# Editing a minibinder against 3-methyl-2-oxobutanoate hydroxymethyltransferase

The target, from a Phycisphaerae bacterium, had this sequence (possibly one domain of the enzyme): MGSLSQSISKIGRYKAEATTAEMAVGLISLAEQMVGSGASMLLVEGTAAEVTEIITSRCEVPVIGIGAGPHCDGQILIAPDVLGLIQGPCPKFSKSYDNLAERTVKAFEAYAGEVENQQYPDAEHSYHMKSGELERLQELLDKP

The starting 67-residue binder had this sequence: MEELLYFVPGPDGAVILYINKKRKNKKKKKYSEKELFELAKELMALVADEDEEEVEKYMKKFKKLLK

Here is the predicted structure of the unmutated complex.
Amino acid sequence: MGSLSQSISKIGRYKAEATTAEMAVGLISLAEQMVGSGASMLLVEGTAAEVTEIITSRCEVPVIGIGAGPHCDGQILIAPDVLGLIQGPCPKFSKSYDNLAERTVKAFEAYAGEVENQQYPDAEHSYHMKSGELERLQELLDKP
Amino acid sequence: MEELLYFVPGPDGAVILYINKKRKNKKKKKYSEKELFELAKELMALVADEDEEEVEKYMKKFKKLLK
């Protein structure tokens, strides 16, 4: 149920490390077969960087990698990994470029501290009675 | 760089695709901008496990936000 394979796919996809020469020969052959059969782009996941580089240099179509080394034609990551919004274990290939989880906690702590000390909302973030109206209200409330 | 960067929501957060149009490999086919968009759409649909029509909406919406 995960595949939308009803349309004829132009994407050749595989997930294989190919860390030995024997595995690499097979994977390179598979990549070339996919292109020969009409694939217009390859998606490779978890493949050894050296093997991906060879496939990329040999194939006439773009090779897009997920954790397949820097020597391909494009890269995929997910935004939580890039931003440092970690919800669980991260793959080895994931790299964080910010720490939004930490920044979020610090912002919430600062907010909570201001609420606790009655500093938020400050005057700039509050609505106020017009000049003289608080006194007039008090007079109205004191009327018999 | 923003012309080659695509975002599509997925089950584990937004999927980010970057395509390097300036690779120096004369063996590579030259795809038009339209052809590359269509391939990126199919790729992102596969990775995000989503309909291409929905993927296209997100790809266009995100590009609009980037100007």

The site centred on the target strand from Gly74 to Ile78, neighbouring hydrophobic residues (Ile11, Met41, Leu43, Ile64) and loops bearing Lys10, Glu60 and Asp73. The binder's second strand paired with that target strand, its first helix and the following loop met the acidic loops, and its second helix covered the hydrophobic patch.

All structures and binding effects described here were computed, not measured. Each round edited the running best, initially the starting binder.

## Round 1

Gly13Gln was predicted to bind less strongly than the running best. The binder's loop glycine had only grazed target Pro80, and the variant could not be placed reliably. The loop may have needed glycine's flexibility.

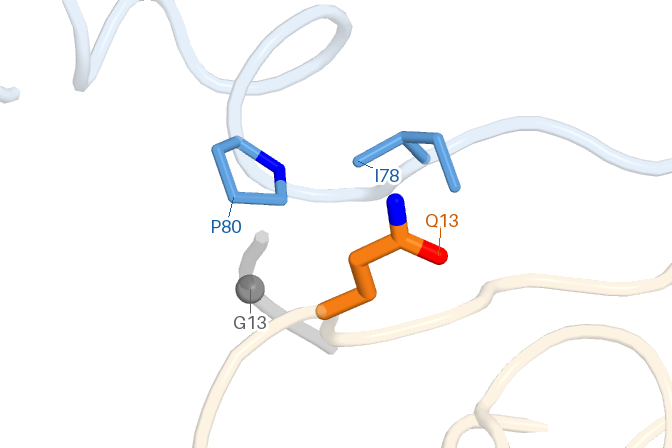
Gly13Gln near target Ile78 and Pro80, with the old side chain gray, the new one orange and target residues blue. In every panel, a dashed line is a polar contact in that particular model; only those that persist from model to model count as bonds in the text.

## Round 2

Together, Asn20Gln, Arg23His, Lys29Ile and Leu39Glu were expected to weaken the complex, and its geometry was uncertain. Binder Arg23 and Lys29 had formed salt bridges with target Asp73 and Glu60, while Leu39 lay against target Met41. Removing complementary charges or burying a carboxylate could have been costly, but no edit was isolated.

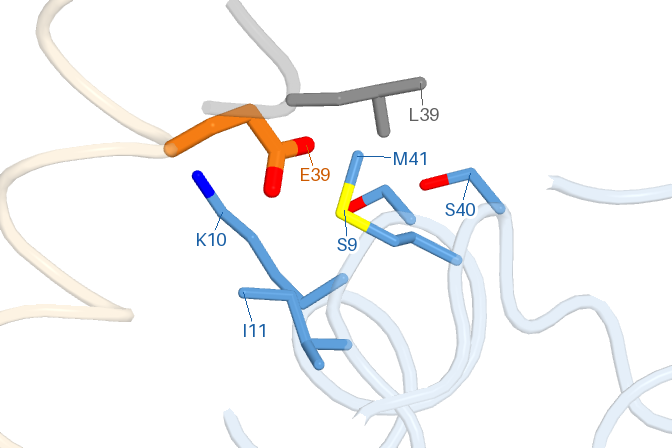
Leu39Glu near target Lys10, Ser40 and Met41.

## Round 3

For Lys24Ile with Val55Ala, predicted binding was stronger, and both were carried forward. In the binder's first helix, Lys24 had lacked a steady partner, whereas isoleucine rested against target Pro62 and Asp73. Binder Lys27 also gained hydrogen bonds to the backbone of target Thr56 and Cys59, while Lys28 lost its hold on Thr56. Position 55 made no steady contact, so the new nonpolar packing was the likelier, though unproven, cause.

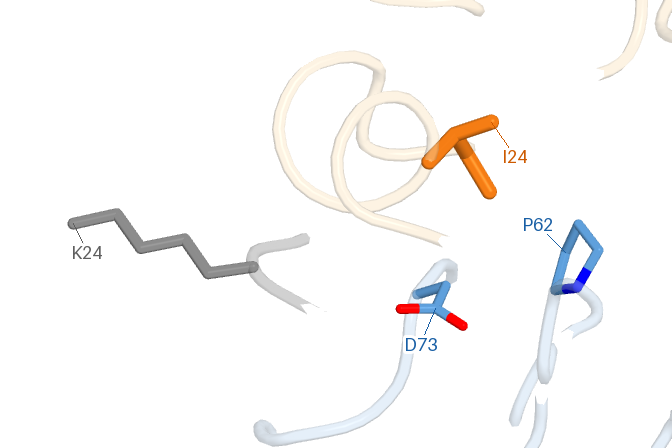
Lys24Ile near target Pro62 and Asp73, with the old binder laid onto the new pose.

## Round 4

The Tyr18Asn variant bound less strongly in the model. This strand position kept its backbone hydrogen bond to target Gln75, but binder Ile16 lost target Val82, and Glu42 lost hydrogen bonds to target Ser9 and Lys10. Asparagine's low strand propensity may have loosened the interface.

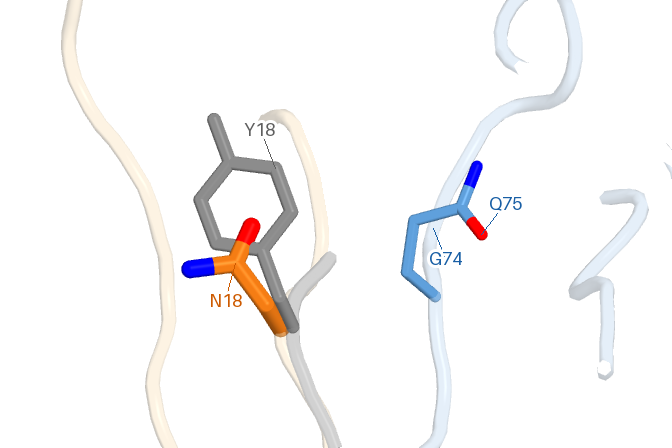
Tyr18Asn near target Gly74 and Gln75.

## Round 5

Combining Tyr18Gln, Lys29Tyr, Tyr31Ile and Val47Tyr was expected to weaken the complex greatly, and no dependable placement emerged. Isoleucine could not reproduce the side-chain hydrogen bond from binder Tyr31 to the backbone of target Ser40, and tyrosine at 47 might have crowded target Ile76. Neither effect could be separated from the other edits.

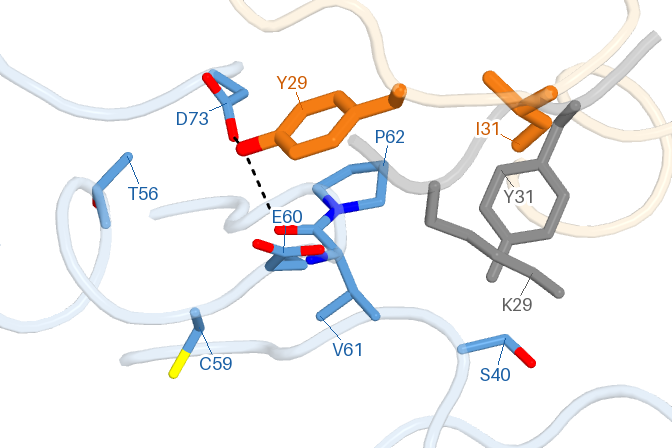
Lys29Tyr and Tyr31Ile near target Ser40, Glu60 and Pro62.

## Round 6

With Leu17Ile and Ile19Phe, predicted binding was far weaker and the binding mode unresolved. On the pairing strand, binder Leu17 had touched target Ile76, and Ile19 had skimmed target Ile64, Asp73 and Gly74. Both replacements were hydrophobic, which suggested that shape mattered here as well as polarity.

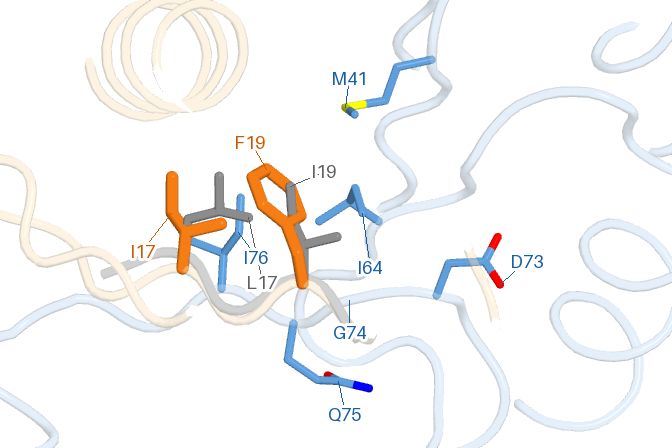
Leu17Ile and Ile19Phe near target Ile64, Gly74 and Ile76.

## Round 7

Arg23Ser was predicted to bind less strongly. The binder's arginine had formed a salt bridge with target Asp73 and hydrogen bonds to the backbone of His71 and Cys72. Serine hydrogen-bonded to Asp73, but apparently lacked the reach and charge to hold the rest of that loop.

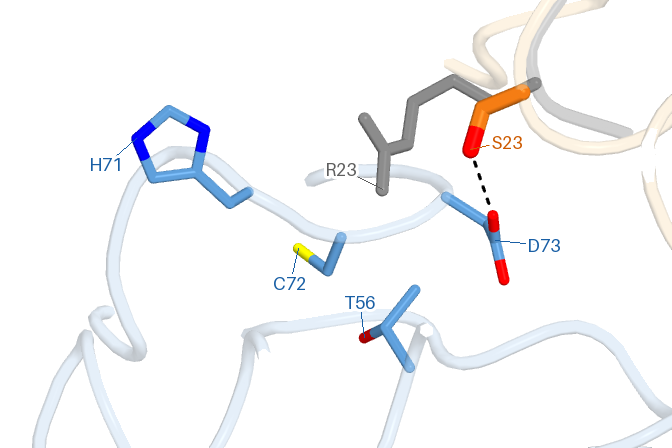
Arg23Ser near target His71, Cys72 and Asp73.

## Round 8

Glu42Pro with Val47Ala was expected to weaken the complex. In the binder's second helix, proline gave up glutamate's hydrogen bonds to target Ser9 and Lys10, and alanine no longer reached target Ile76. Either loss could have contributed, as could proline's tendency to break helices.

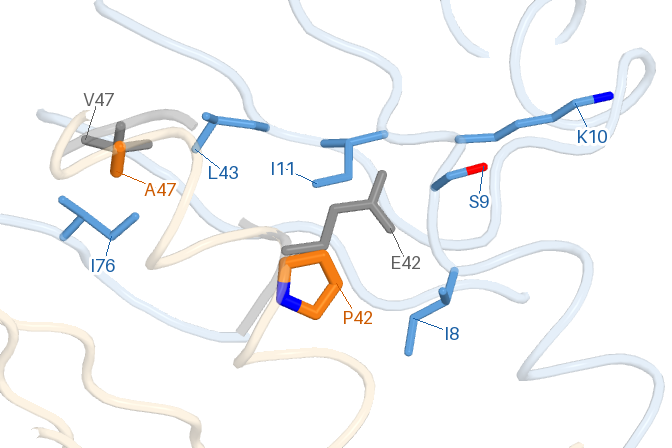
Glu42Pro and Val47Ala near target Ser9, Lys10, Ile11 and Ile76.

## Round 9

For Ala14Met with Ile24Tyr, modelled binding was much weaker, with no trustworthy docked structure. Binder Ala14 had shared a backbone hydrogen bond with target Ala79, and Ile24 had fitted against target Pro62. Either larger side chain might have obstructed a close approach.

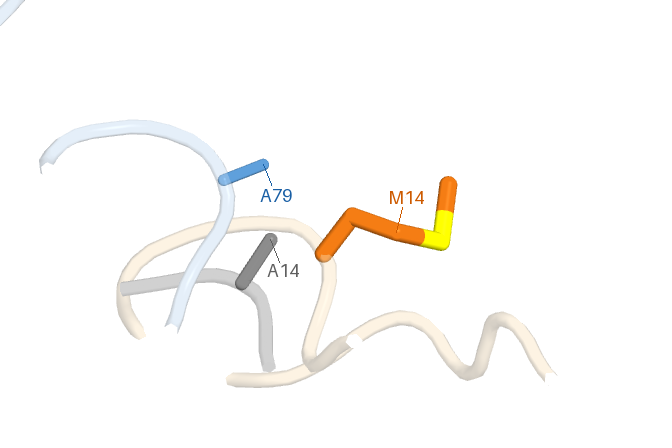
Ala14Met near target Ala79.

## Round 10

The Ala14Ser variant was predicted to bind far less strongly. The backbone hydrogen bond to target Ala79 survived, although binder Lys27 and Glu42 lost hydrogen bonds to target Val61 and Ser9. These distant changes hardly explained so large an effect; the loop possibly had no room for a hydroxyl.

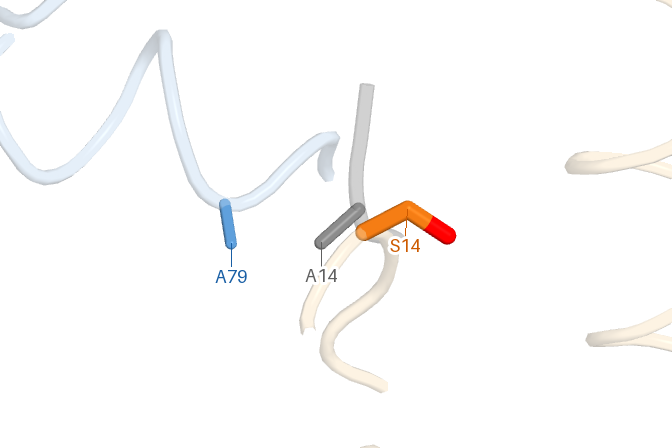
Ala14Ser near target Ala79.

## Round 11

Ala14Gly was expected to strengthen the complex and was carried forward. Glycine retained the backbone hydrogen bond to target Ala79, and binder Phe7 now touched that residue too. Removing the methyl group may have let the loop settle closer, consistent with the results for serine and methionine.

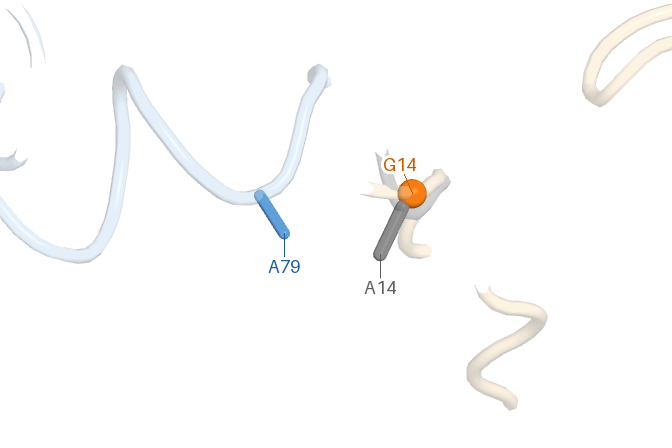
Ala14Gly near target Ala79.

## Round 12

With Ile16Pro, Leu17Thr, Glu42Arg and Leu46Met, predicted binding was far weaker and the arrangement uncertain. Binder Ile16 had paired with the backbone of target Leu77 and touched Ala79 and Val82. Proline lacks the amide hydrogen used in strand pairing, making it a plausible cause, though arginine at 42 also brought positive charge near target Lys10.

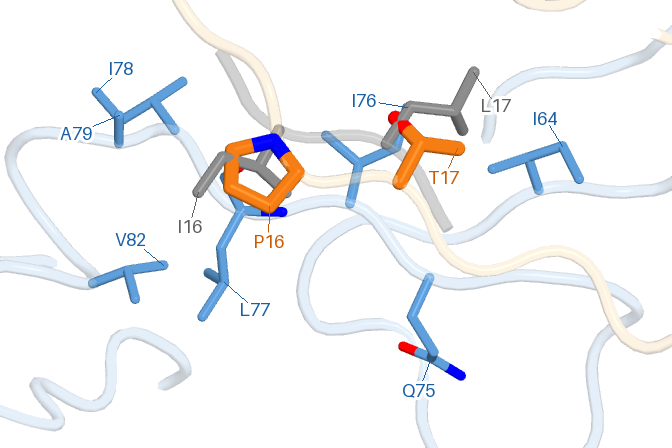
Ile16Pro and Leu17Thr near target Ile76, Leu77 and Val82.

## Round 13

Val15His bound more strongly in the model and became the running best. Valine on the binder's pairing strand had only brushed the target, whereas histidine lay against target Ile76 and Ile78. Binder Leu17 also reached target Ile64. The larger, flat ring seemed to cover these isoleucines better, outweighing lost contacts at binder Lys29 and Tyr31.

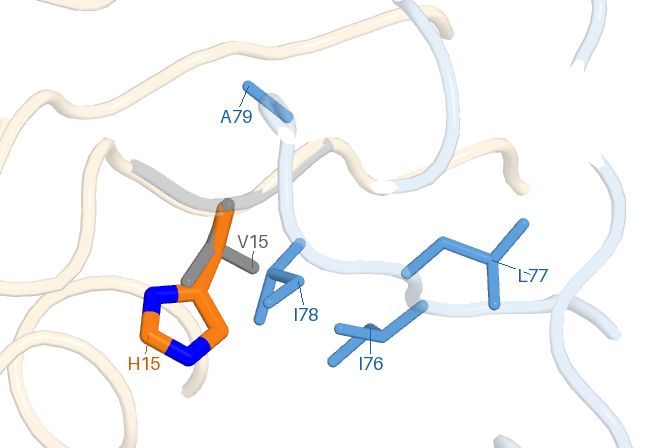
Val15His near target Ile76 and Ile78.

## Round 14

Gly14Thr, His15Val, Leu39Val and Glu42His together were expected to weaken the complex considerably. Threonine added contact with target Ala79, but position 15 lost its packing against target Ile76 and Ile78, 39 lost target Ser40, and 42 lost all steady contact. Earlier single edits implicated positions 14 and 15 without establishing their shares.

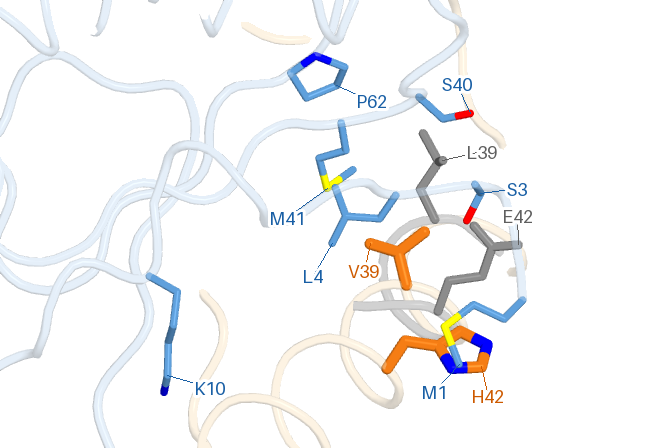
Leu39Val and Glu42His near target Lys10, Ser40 and Met41.

## Round 15

For Glu42Asp, predicted binding was about on par with the running best, and glutamate stayed. The shorter acid exchanged packing against target Lys10 and Ile11 for a salt bridge with Lys10, apparently an even trade.

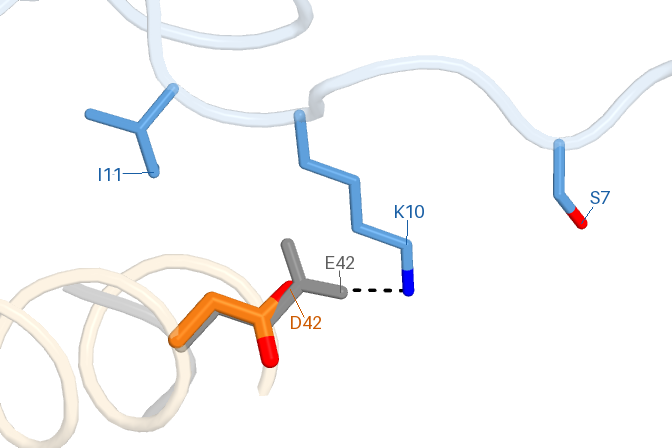
Glu42Asp near target Lys10 and Ile11.

## Round 16

Leu46Lys was predicted to bind far less strongly. This position in the binder's second helix still touched target Ile11, although binder Leu17 lost target Ile64. Placing a positive charge against a hydrophobic surface, close to target Arg13, probably carried a cost that the contacts alone did not reveal.

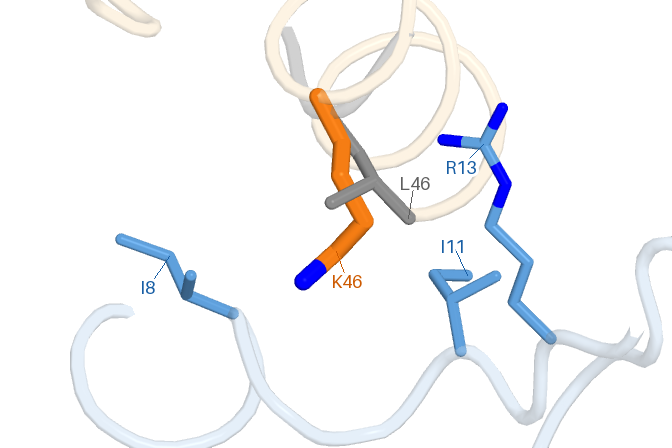
Leu46Lys near target Ile11 and Arg13.

## Round 17

Tyr18Leu was expected to weaken the complex. As with asparagine, the backbone hydrogen bond to target Gln75 remained, and the contacts offered no clear explanation. Since polar and aliphatic replacements both fell short, tyrosine's ring may have helped support the binder's strand.

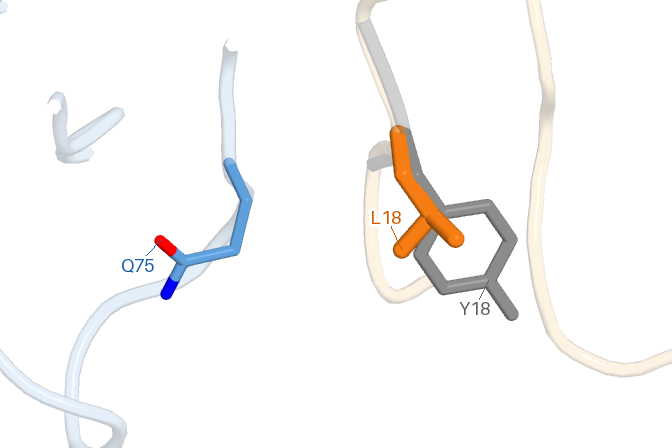
Tyr18Leu near target Gln75.

## Round 18

With Pro11Lys, Asp12Glu, Lys26Glu and Ala48Ser, modelled binding was stronger, and all were kept. Only Glu12 touched the target steadily, its longer side chain leaning on target Ile78, which aspartate had merely skimmed. Binder Lys29 also regained its backbone hydrogen bond to target Glu60. The gain could not be assigned to one edit.

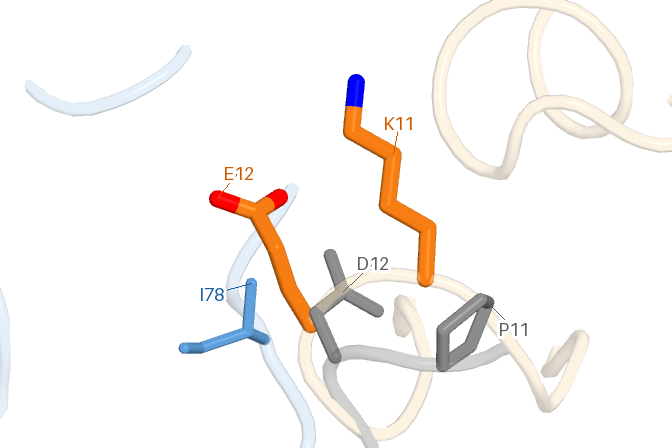
Asp12Glu and Pro11Lys near target Ile78.

## Round 19

The Leu46Met variant was predicted to bind about as strongly as the running best, and leucine was retained. Methionine preserved contact with target Ile11 and also reached Arg13. Set beside the lysine result, this suggested that nonpolar character mattered more here than exact shape.

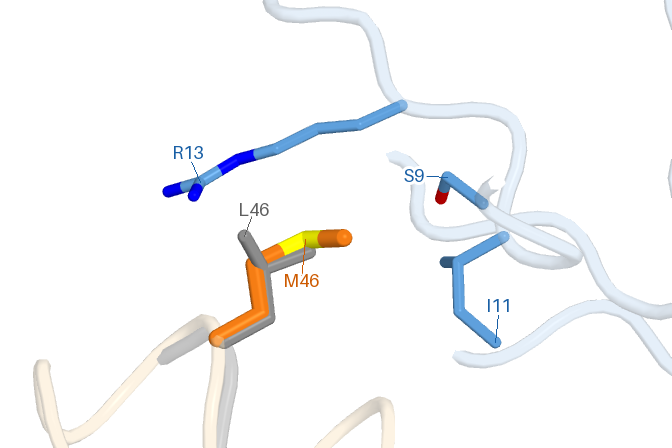
Leu46Met near target Ile11 and Arg13.

## The final design and what the target favored

The best design overall came from round 18: MEELLYFVPGKEGGHILYINKKRINEKKKKYSEKELFELAKELMALVSDEDEEEAEKYMKKFKKLLK

It carried Pro11Lys, Asp12Glu, Ala14Gly, Val15His, Lys24Ile, Lys26Glu, Ala48Ser and Val55Ala. Its predicted binding was far stronger than that of the starting binder, and its interface was modelled with confidence.

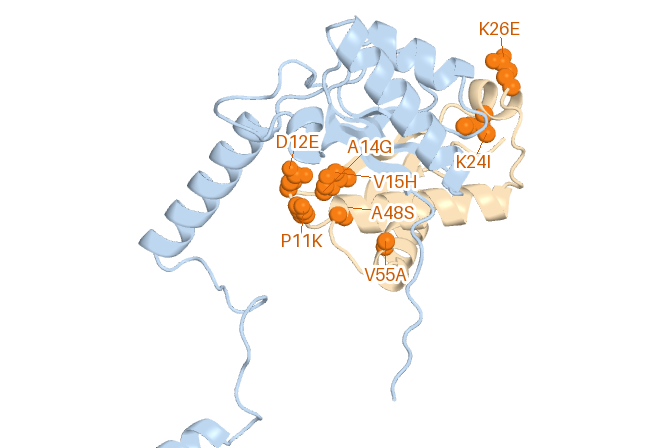
The final complex, with the target pale blue, the binder pale orange and side chains that differ from the start as orange spheres.

The predictions favored a binder whose backbone at positions 14, 16, 18 and 20 paired with target Ala79, Leu77, Gln75 and Asp73. Along this stretch they preferred glycine at 13 and 14, histidine at 15 to cover target Ile76 and Ile78, and tyrosine at 18. Side chains larger than alanine at 14 were disfavored, as were combinations that put proline in the strand or reshaped Leu17 and Ile19.

At the target's acidic loops, the predictions favored a long, positive side chain at binder position 23 to engage target Asp73. Binder Ile24 and Tyr31 lay against target Pro62, with Lys27 and Lys29 beside target Glu60, although none of these was tested alone.

Over the hydrophobic patch, the preferred designs kept binder Leu39, Leu43 and Val47, with either acid at 42 beside target Lys10. Position 46 accepted leucine or methionine against target Ile11, whereas a positive charge there was, by these predictions, something to avoid.